Researcher: The target is diphosphoinositol polyphosphate phosphohydrolase 3-alpha from Magnetospirillum: MPSPKTRLQFAAFPYRVVDGQPMVALVTSRETRRWILPKGQPEKRLKPHQVAEVEAYEEAGLIGRIVERPLCAFPSLKRLRSGREVPTEVVVFLLEVQHELDNWPERRQRQRRWMSPGEAAAVTGEAGLVPVLLEFEALWV

The starting binder is a nanobody: QLQLVESGGGLVQAGGSMRLSCAASRNLLLLYVGWHRQAPGKQRELVAKIGAGLTDYADSVKGRFTISRDNTKNTVYLQMNSLKVEDTAVYYCAAELGFFPPVYWGQGTQVTVSS

Folding the sequences together gives this model.
């Protein structure tokens, strides 16, 4: 059987610096409550980084400066409505968070949590995100 | 600290090929890695860059040079084909986070193309 086409997802990597140390925000997925990055599907009217920016607002209530140049990409899986999983590639865009909202569109559907990159790597349910978080931490010395 | 070590340079005849290597001391996952070159008396110029699944090339090398990455070896390669005398330069590997300004440089490797 032919392999399914790799689908793209666009994610924001929301961060801020507290006392010289990076902190990253993760959100829970709606069905399995796994800690993941805010992310969405491609949209014809938006560039990839703009999708990530919109999803950071909608899913996490985070607004800031989104960087158009991708930070990285990692492989993942997406569960379709049928229950079948298909391979995806998550393209990640750095978001320097400037505003954290108390009310946002998916506030009642998702938790938002700020963590050190190392803590985030320990708790994320996204295996492909682990090395991204660890390498991000290492660059901040 | 990120360290970059170039290798593979040397003397080659025009029309020949050469592959440069840039070995990094850490994972390259979040980095854009590029090759720059500096000919005597000229400014350093970008030759090729790779990061986040994207590649970019200077017009002067398109079709002749190929940048690639082996993530298992934390190494970036520059395959140089159809070399010309004007490709003679010191070639430097550089790495940067996509938006964050520290640029880490290797020590450089000499490429000399003889006619």
């Amino acid at each position: 059987m032919p392999s399914p086409k790799t689908r793209l997802q666009f994610a924001a990597f929301p961060y801020r610096v507290v006392d010289g140390q990076p902190m990253v925000a993760l959100v829970t997925s709606r069905e399995t409550r796994r800690w993941i990055l805010p992310k969405g599907q491609p949209e014809k009217r938006l560039k990839p980084h703009q999708v990530a920016e919109v999803e950071a607002y909608e899913e996490a209530g985070l607004i800031g400066r989104i960087v158009e140049r991708p930070l990285c990409a990692f492989p993942s899986l997406k569960r379709l409505r049928s229950g079948r999983e298909v391979p995806t590639e998550v393209v990640v865009f750095l978001l320097e968070v400037q505003h954290e909202l108390d009310n946002w569109p998916e506030r009642r559907q998702r938790q938002r949590r700020w963590m050190s990159p190392g803590e985030a790597a320990a708790v994320t349910g996204e295996a492909g995100l682990v090395p991204v978080l660890l390498e991000f931490e290492a660059l901040w010395v | 600290q990120l360290q970059l070590v170039e290798s593979g340079g040397g003397l080659v005849q025009a029309g020949g090929s050469m592959r440069l290597s840039c070995a990094a001391s850490r994972n390259l996952l979040l980095l854009y890695v590029g090759w720059h070159r500096q000919a005597p008396g000229k400014q350093r110029e970008l030759v090729a860059k790779i990061g986040a699944g994207l590649t970019d090339y200077a017009d002067s090398v398109k079709g002749r040079f190929t940048i690639s990455r082996d993530n298992t070896k934390n190494t970036v390669y520059l395959q140089m084909n159809s070399l010309k005398v004007e490709d003679t330069a010191v070639y430097y590997c550089a790495a940067e986070l996509g938006f964050f300004p520290p640029v880490y440089w290797g020590q450089g490797t000499q490429v000399t193309v003889s006619s």

Where do they meet?

Modeller: The site is a largely hydrophobic patch formed by the target's strand residues L71, C72 and L94 and the helix spanning P131 to L139, beside a loop carrying R69 and P70. The binder's CDR1 and CDR3 reach both helix and loop, while CDR2 lies against P70 and C72. Numbering is sequential along each chain, not by an antibody scheme. All structures and effects on binding are computed from predictions of the interface, not measured.

Researcher: In the first trial, does L29D improve binding?

Modeller: No, it is a predicted regression. In CDR1, L29 rests against P131 and V132 of the target's helix, and with aspartate no reliable pose emerges. A charge probably suits that nonpolar surface poorly. The starting design remains the template, the best so far on which each trial builds.

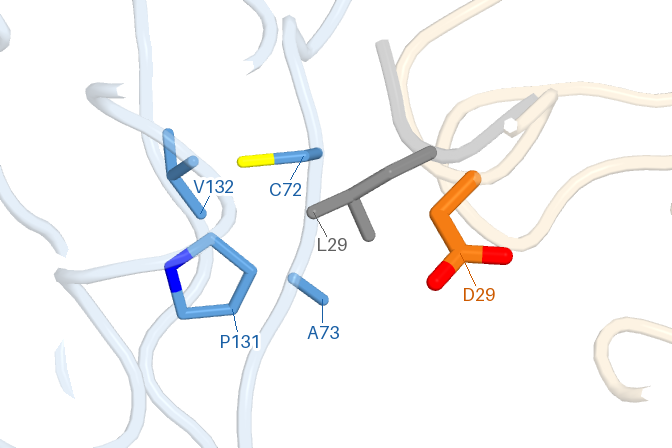
L29D laid onto the template's pose near P131 and V132, with the old side chain gray, the new one orange and target residues blue. Each close-up shows one of several predicted models, with close polar atoms joined by dashes; the text counts only contacts that most of the models share.

Researcher: Does L30R make the binder less effective?

Modeller: Yes, less effective in the prediction, so it is dropped. The binder's L30 sits between strand and helix, touching the target's L71, C72, E135, F136 and L139. The arginine variant cannot be placed with confidence, plausibly because burying a long, charged side chain there is costly.

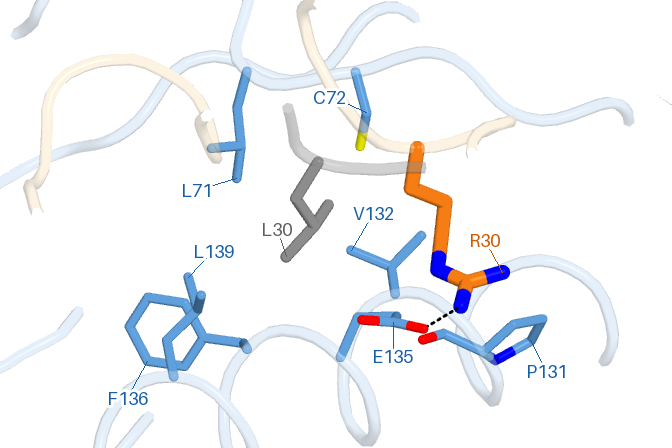
L30R among target residues including L71, C72, E135, F136 and L139.

Researcher: How would you describe the impact of G98A?

Modeller: Positive, as modelled, and A98 joins the template. This CDR3 glycine only grazes the target's R69, whereas alanine brushes V67, R69, P70 and L71. These contacts are light, so the methyl group may help by restraining the loop as well as filling space.

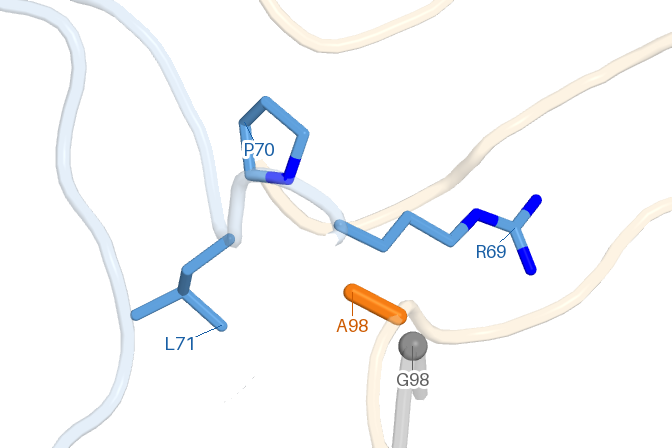
G98A beside the target's R69, P70 and L71.

Researcher: How does G53S change affinity?

Modeller: Predicted affinity is about the same, so the template keeps glycine. In CDR2, G53 skims the target's A73. Serine makes a hydrogen bond to the target's E89, while the binder's E96 loses its packing against R69. A surface hydrogen bond often gains little, because water offers the same partnership.

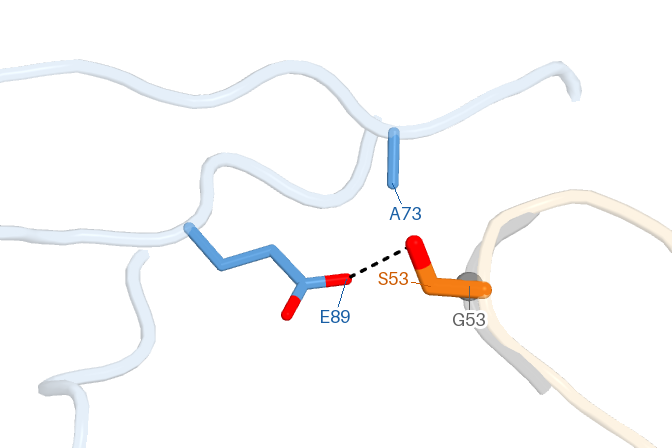
G53S with the target's A73 and E89.

Researcher: Does the L31Y+E96D variant hold the target more tightly?

Modeller: Yes, its predicted grip is far tighter, and both substitutions are carried forward. In CDR1, L31 has no lasting contact, but tyrosine reaches the target's L139. In CDR3, the shorter aspartate keeps glutamate's salt bridge to the target's R69 without its packing. Elsewhere, the binder's L29, A98 and F100 gain packing against E135, R69 and W140 respectively, while its L30 leaves C72. The ring may cover more hydrophobic surface and the shorter acid may fit better, but neither can be credited alone.

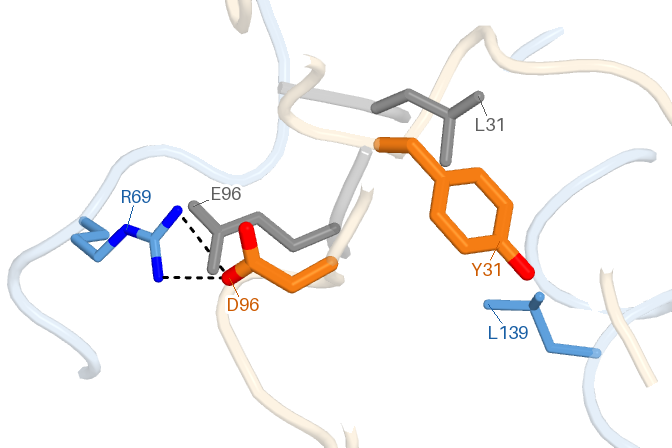
L31Y+E96D with the target's R69 and L139.

Researcher: Is L29P an improvement?

Modeller: No, it is a large computed regression, and leucine stays. L29 now lies against the target's P131, V132 and E135, while the proline variant has no dependable pose. Proline has less reach and constrains the backbone, which could distort CDR1.

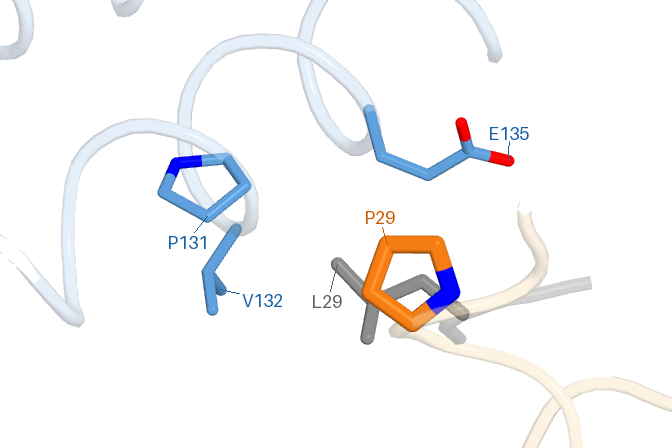
L29P near the target's P131, V132 and E135.

Researcher: Does D96I render the binder less effective?

Modeller: Yes, binding is expected to weaken, so D96 is retained. Its salt bridge to the target's R69 gives way to a glancing touch from isoleucine, and the binder's F100 loses W140. The binder's K49 is no longer close to the like charge of R69, but that relief apparently cannot repay the lost pairing.

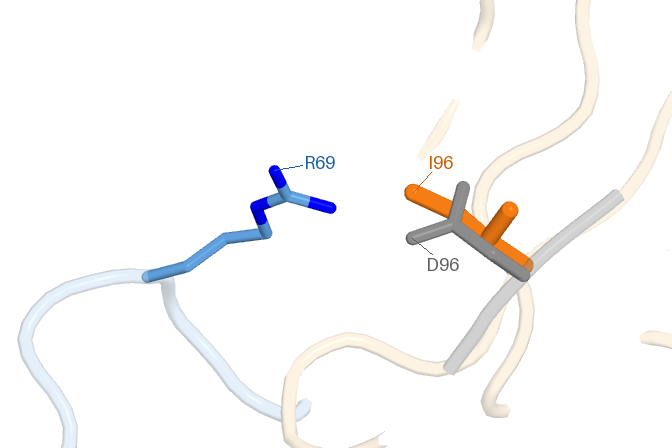
D96I beside the target's R69.

Researcher: What is the impact of R26I+L97F?

Modeller: Strongly negative in the prediction, and neither is kept. In CDR1, R26 lightly touches the target's A138 and L139, while isoleucine makes no consistent contact. In CDR3, phenylalanine keeps leucine's contact with L139 and adds the target's L71, but the binder's F99 loses L71, F136 and L139. The new ring may displace F99, though the pair's effects cannot be separated.

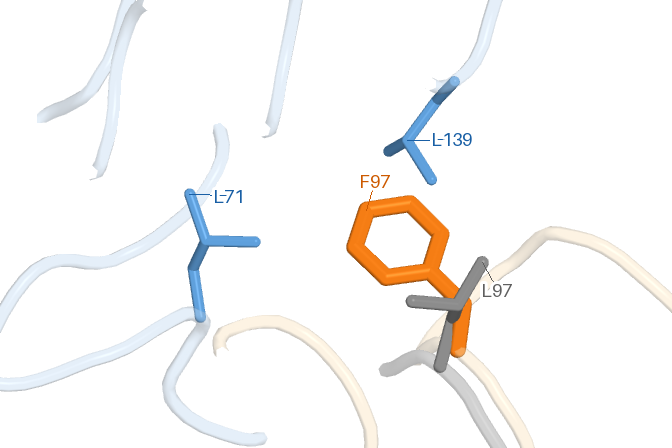
L97F with the target's L71 and L139.

Researcher: What does L29K do to affinity?

Modeller: It sharply lowers predicted affinity, leaving the template as it is. Lysine meets the target's P131, V132 and E135 just as leucine does, so the contacts do not explain the drop. One possibility is the cost of drawing a charge out of water, with no salt bridge to E135 in return.

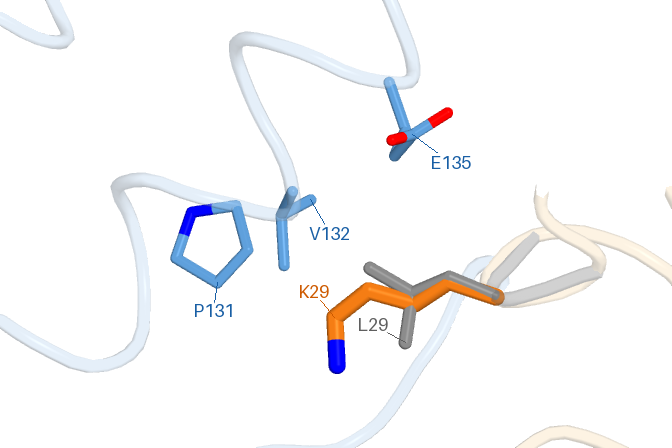
L29K against the target's P131, V132 and E135.

Researcher: Does Y32T give a tighter hold?

Modeller: No, the modelled grip loosens, and tyrosine stays. In CDR1, Y32 lies against the target's R69 and P70 and hydrogen-bonds to the P70 backbone. Threonine scarcely reaches R69. The binder's L30 regains C72 and its L97 backbone bonds to R69, but these seem not to replace the ring and its hydroxyl.

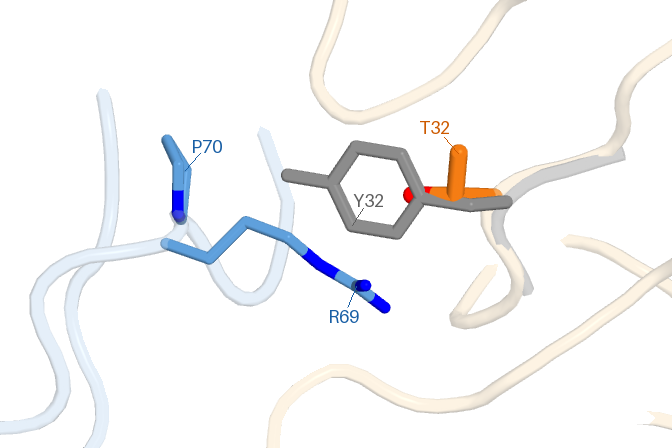
Y32T beside the target's R69 and P70.

Researcher: Does L30I+D96E represent an improvement?

Modeller: No, a large regression is predicted, and both are discarded. Isoleucine keeps the target's L71 and E135 but trades F136 for L139, while glutamate preserves the salt bridge to R69. The binder's L29 also loses E135, and its F100 loses W140. Branching or length may matter even when chemistry is conserved, but either substitution could be responsible.

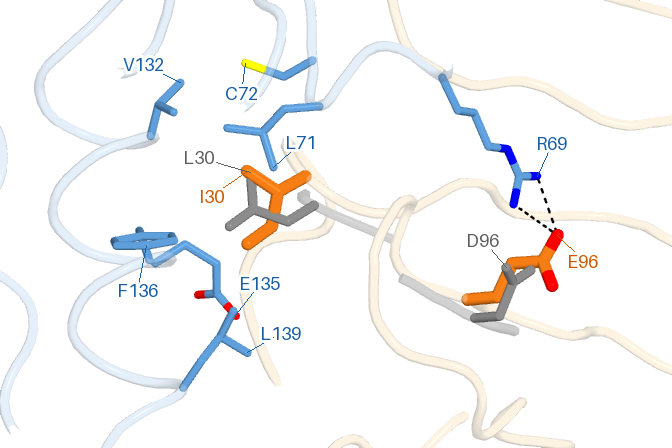
L30I+D96E with target residues including R69, L71, E135, F136 and L139.

Researcher: Is the binder less effective with L29R?

Modeller: Yes, computed binding is weaker, so the template is unchanged. Arginine retains leucine's contacts with the target's P131, V132 and E135, though the binder's F100 comes away from W140. Since charges of both signs fare worse here, the position probably favors a nonpolar side chain.

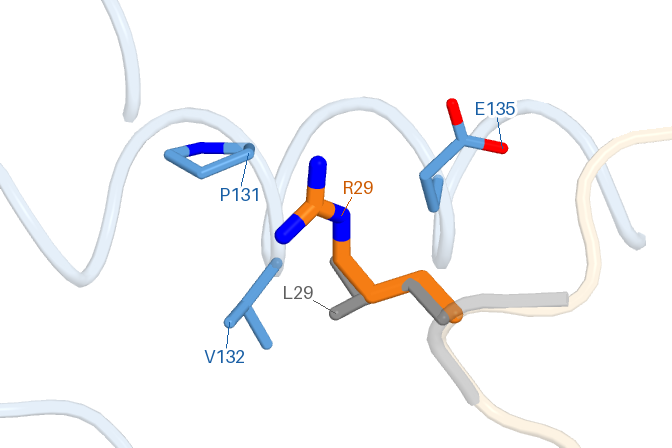
L29R against the target's P131, V132 and E135.

Researcher: How would you describe the effect of Y32E?

Modeller: Negative, by the prediction, and it is not adopted. Glutamate still lies against the target's R69 and adds a salt bridge, and the binder's D96 gains a backbone hydrogen bond to that arginine. However, both the packing and the hydrogen bond with the target's P70 disappear. Threonine loses these too, suggesting that reaching P70 is much of tyrosine's value.

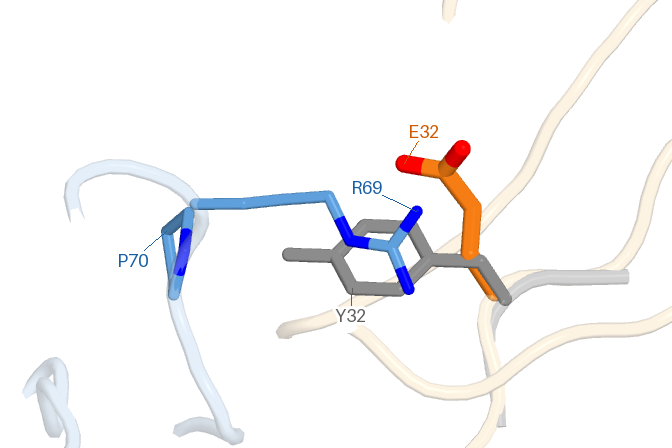
Y32E beside the target's R69 and P70.

Researcher: How does A52K affect affinity?

Modeller: Expected affinity falls steeply, so alanine remains. In CDR2, A52 nestles against the target's P70 and C72, and the lysine variant yields no trustworthy pose. There is probably too little room for a long side chain.

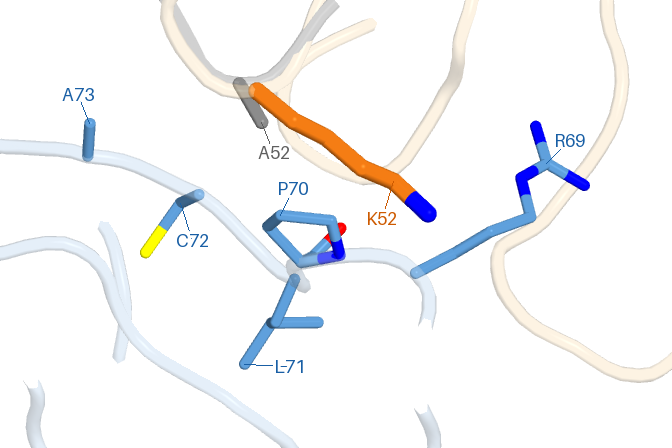
A52K laid onto the template's pose beside target residues R69 to A73.

Researcher: Does the P102E variant hold on more tightly?

Modeller: Yes, as modelled, and E102 enters the template. Neither proline nor glutamate at this CDR3 position touches the target consistently, and the binder's F100 loses W140, so contacts do not account for the gain. Altered loop flexibility or overall charge might contribute.

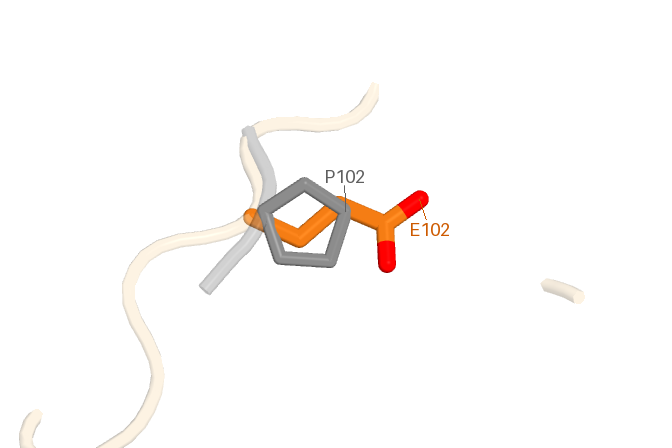
P102E, with no target residue close enough to be drawn.

Researcher: Does A52I improve binding?

Modeller: No, it is a large predicted regression and is set aside. Isoleucine keeps alanine's contacts with the target's P70 and C72 and adds A73, while the binder's L97 gains a backbone hydrogen bond to R69. Added contacts need not mean a better fit: as with lysine, the bulk may keep CDR2 from seating well.

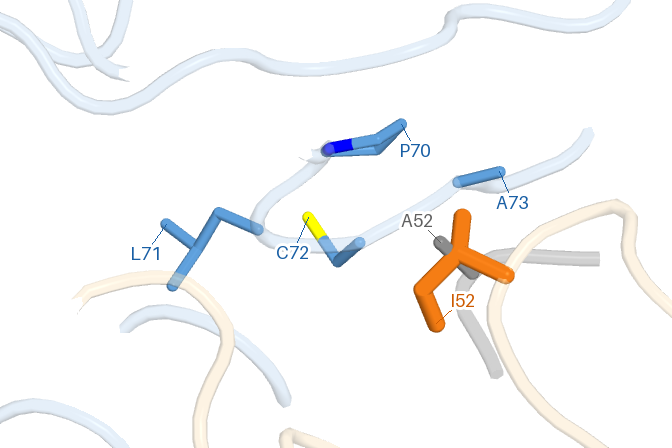
A52I against the target's P70, L71, C72 and A73.

Researcher: Which design ranks best overall?

Modeller: The one carrying L31Y+E96D+G98A+P102E, which has a confidently modelled interface and is predicted to bind far better than the start: QLQLVESGGGLVQAGGSMRLSCAASRNLLLYYVGWHRQAPGKQRELVAKIGAGLTDYADSVKGRFTISRDNTKNTVYLQMNSLKVEDTAVYYCAADLAFFPEVYWGQGTQVTVSS

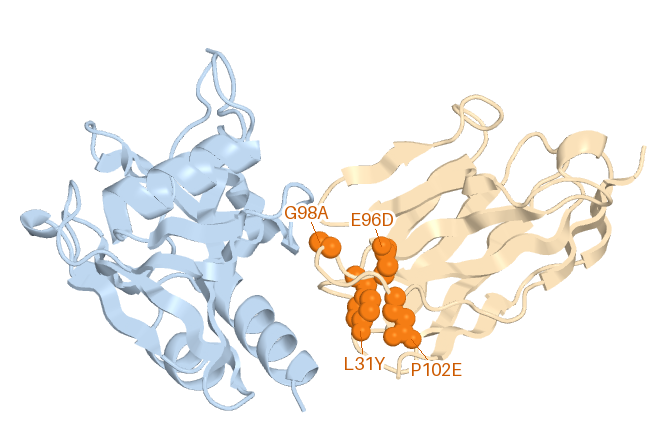
The final complex, with the target pale blue, the binder pale orange and side chains that differ from the start as orange spheres.

Researcher: What does this target want from a binder?

Modeller: The predictions favor hydrophobic cover over the target's helix and strands, supplied by the binder's L29 and L30, with its Y31, L97 and F99 gathered around the target's L139. At the target's R69 and P70, they favor a tyrosine at binder position 32 that reaches the backbone, an acid at 96 for the salt bridge, and alanines at 52 and 98. The binder's Y31 and D96 are supported as a pair, and its E102 helps without steady contact.

They disfavor charge or proline at binder position 29, arginine at 30, bulk at 52, and giving up the ring at 32 or the acid at 96. R26I+L97F and L30I+D96E are also combinations to avoid. A new hydrogen bond, salt bridge or packing contact needs weighing against what it displaces.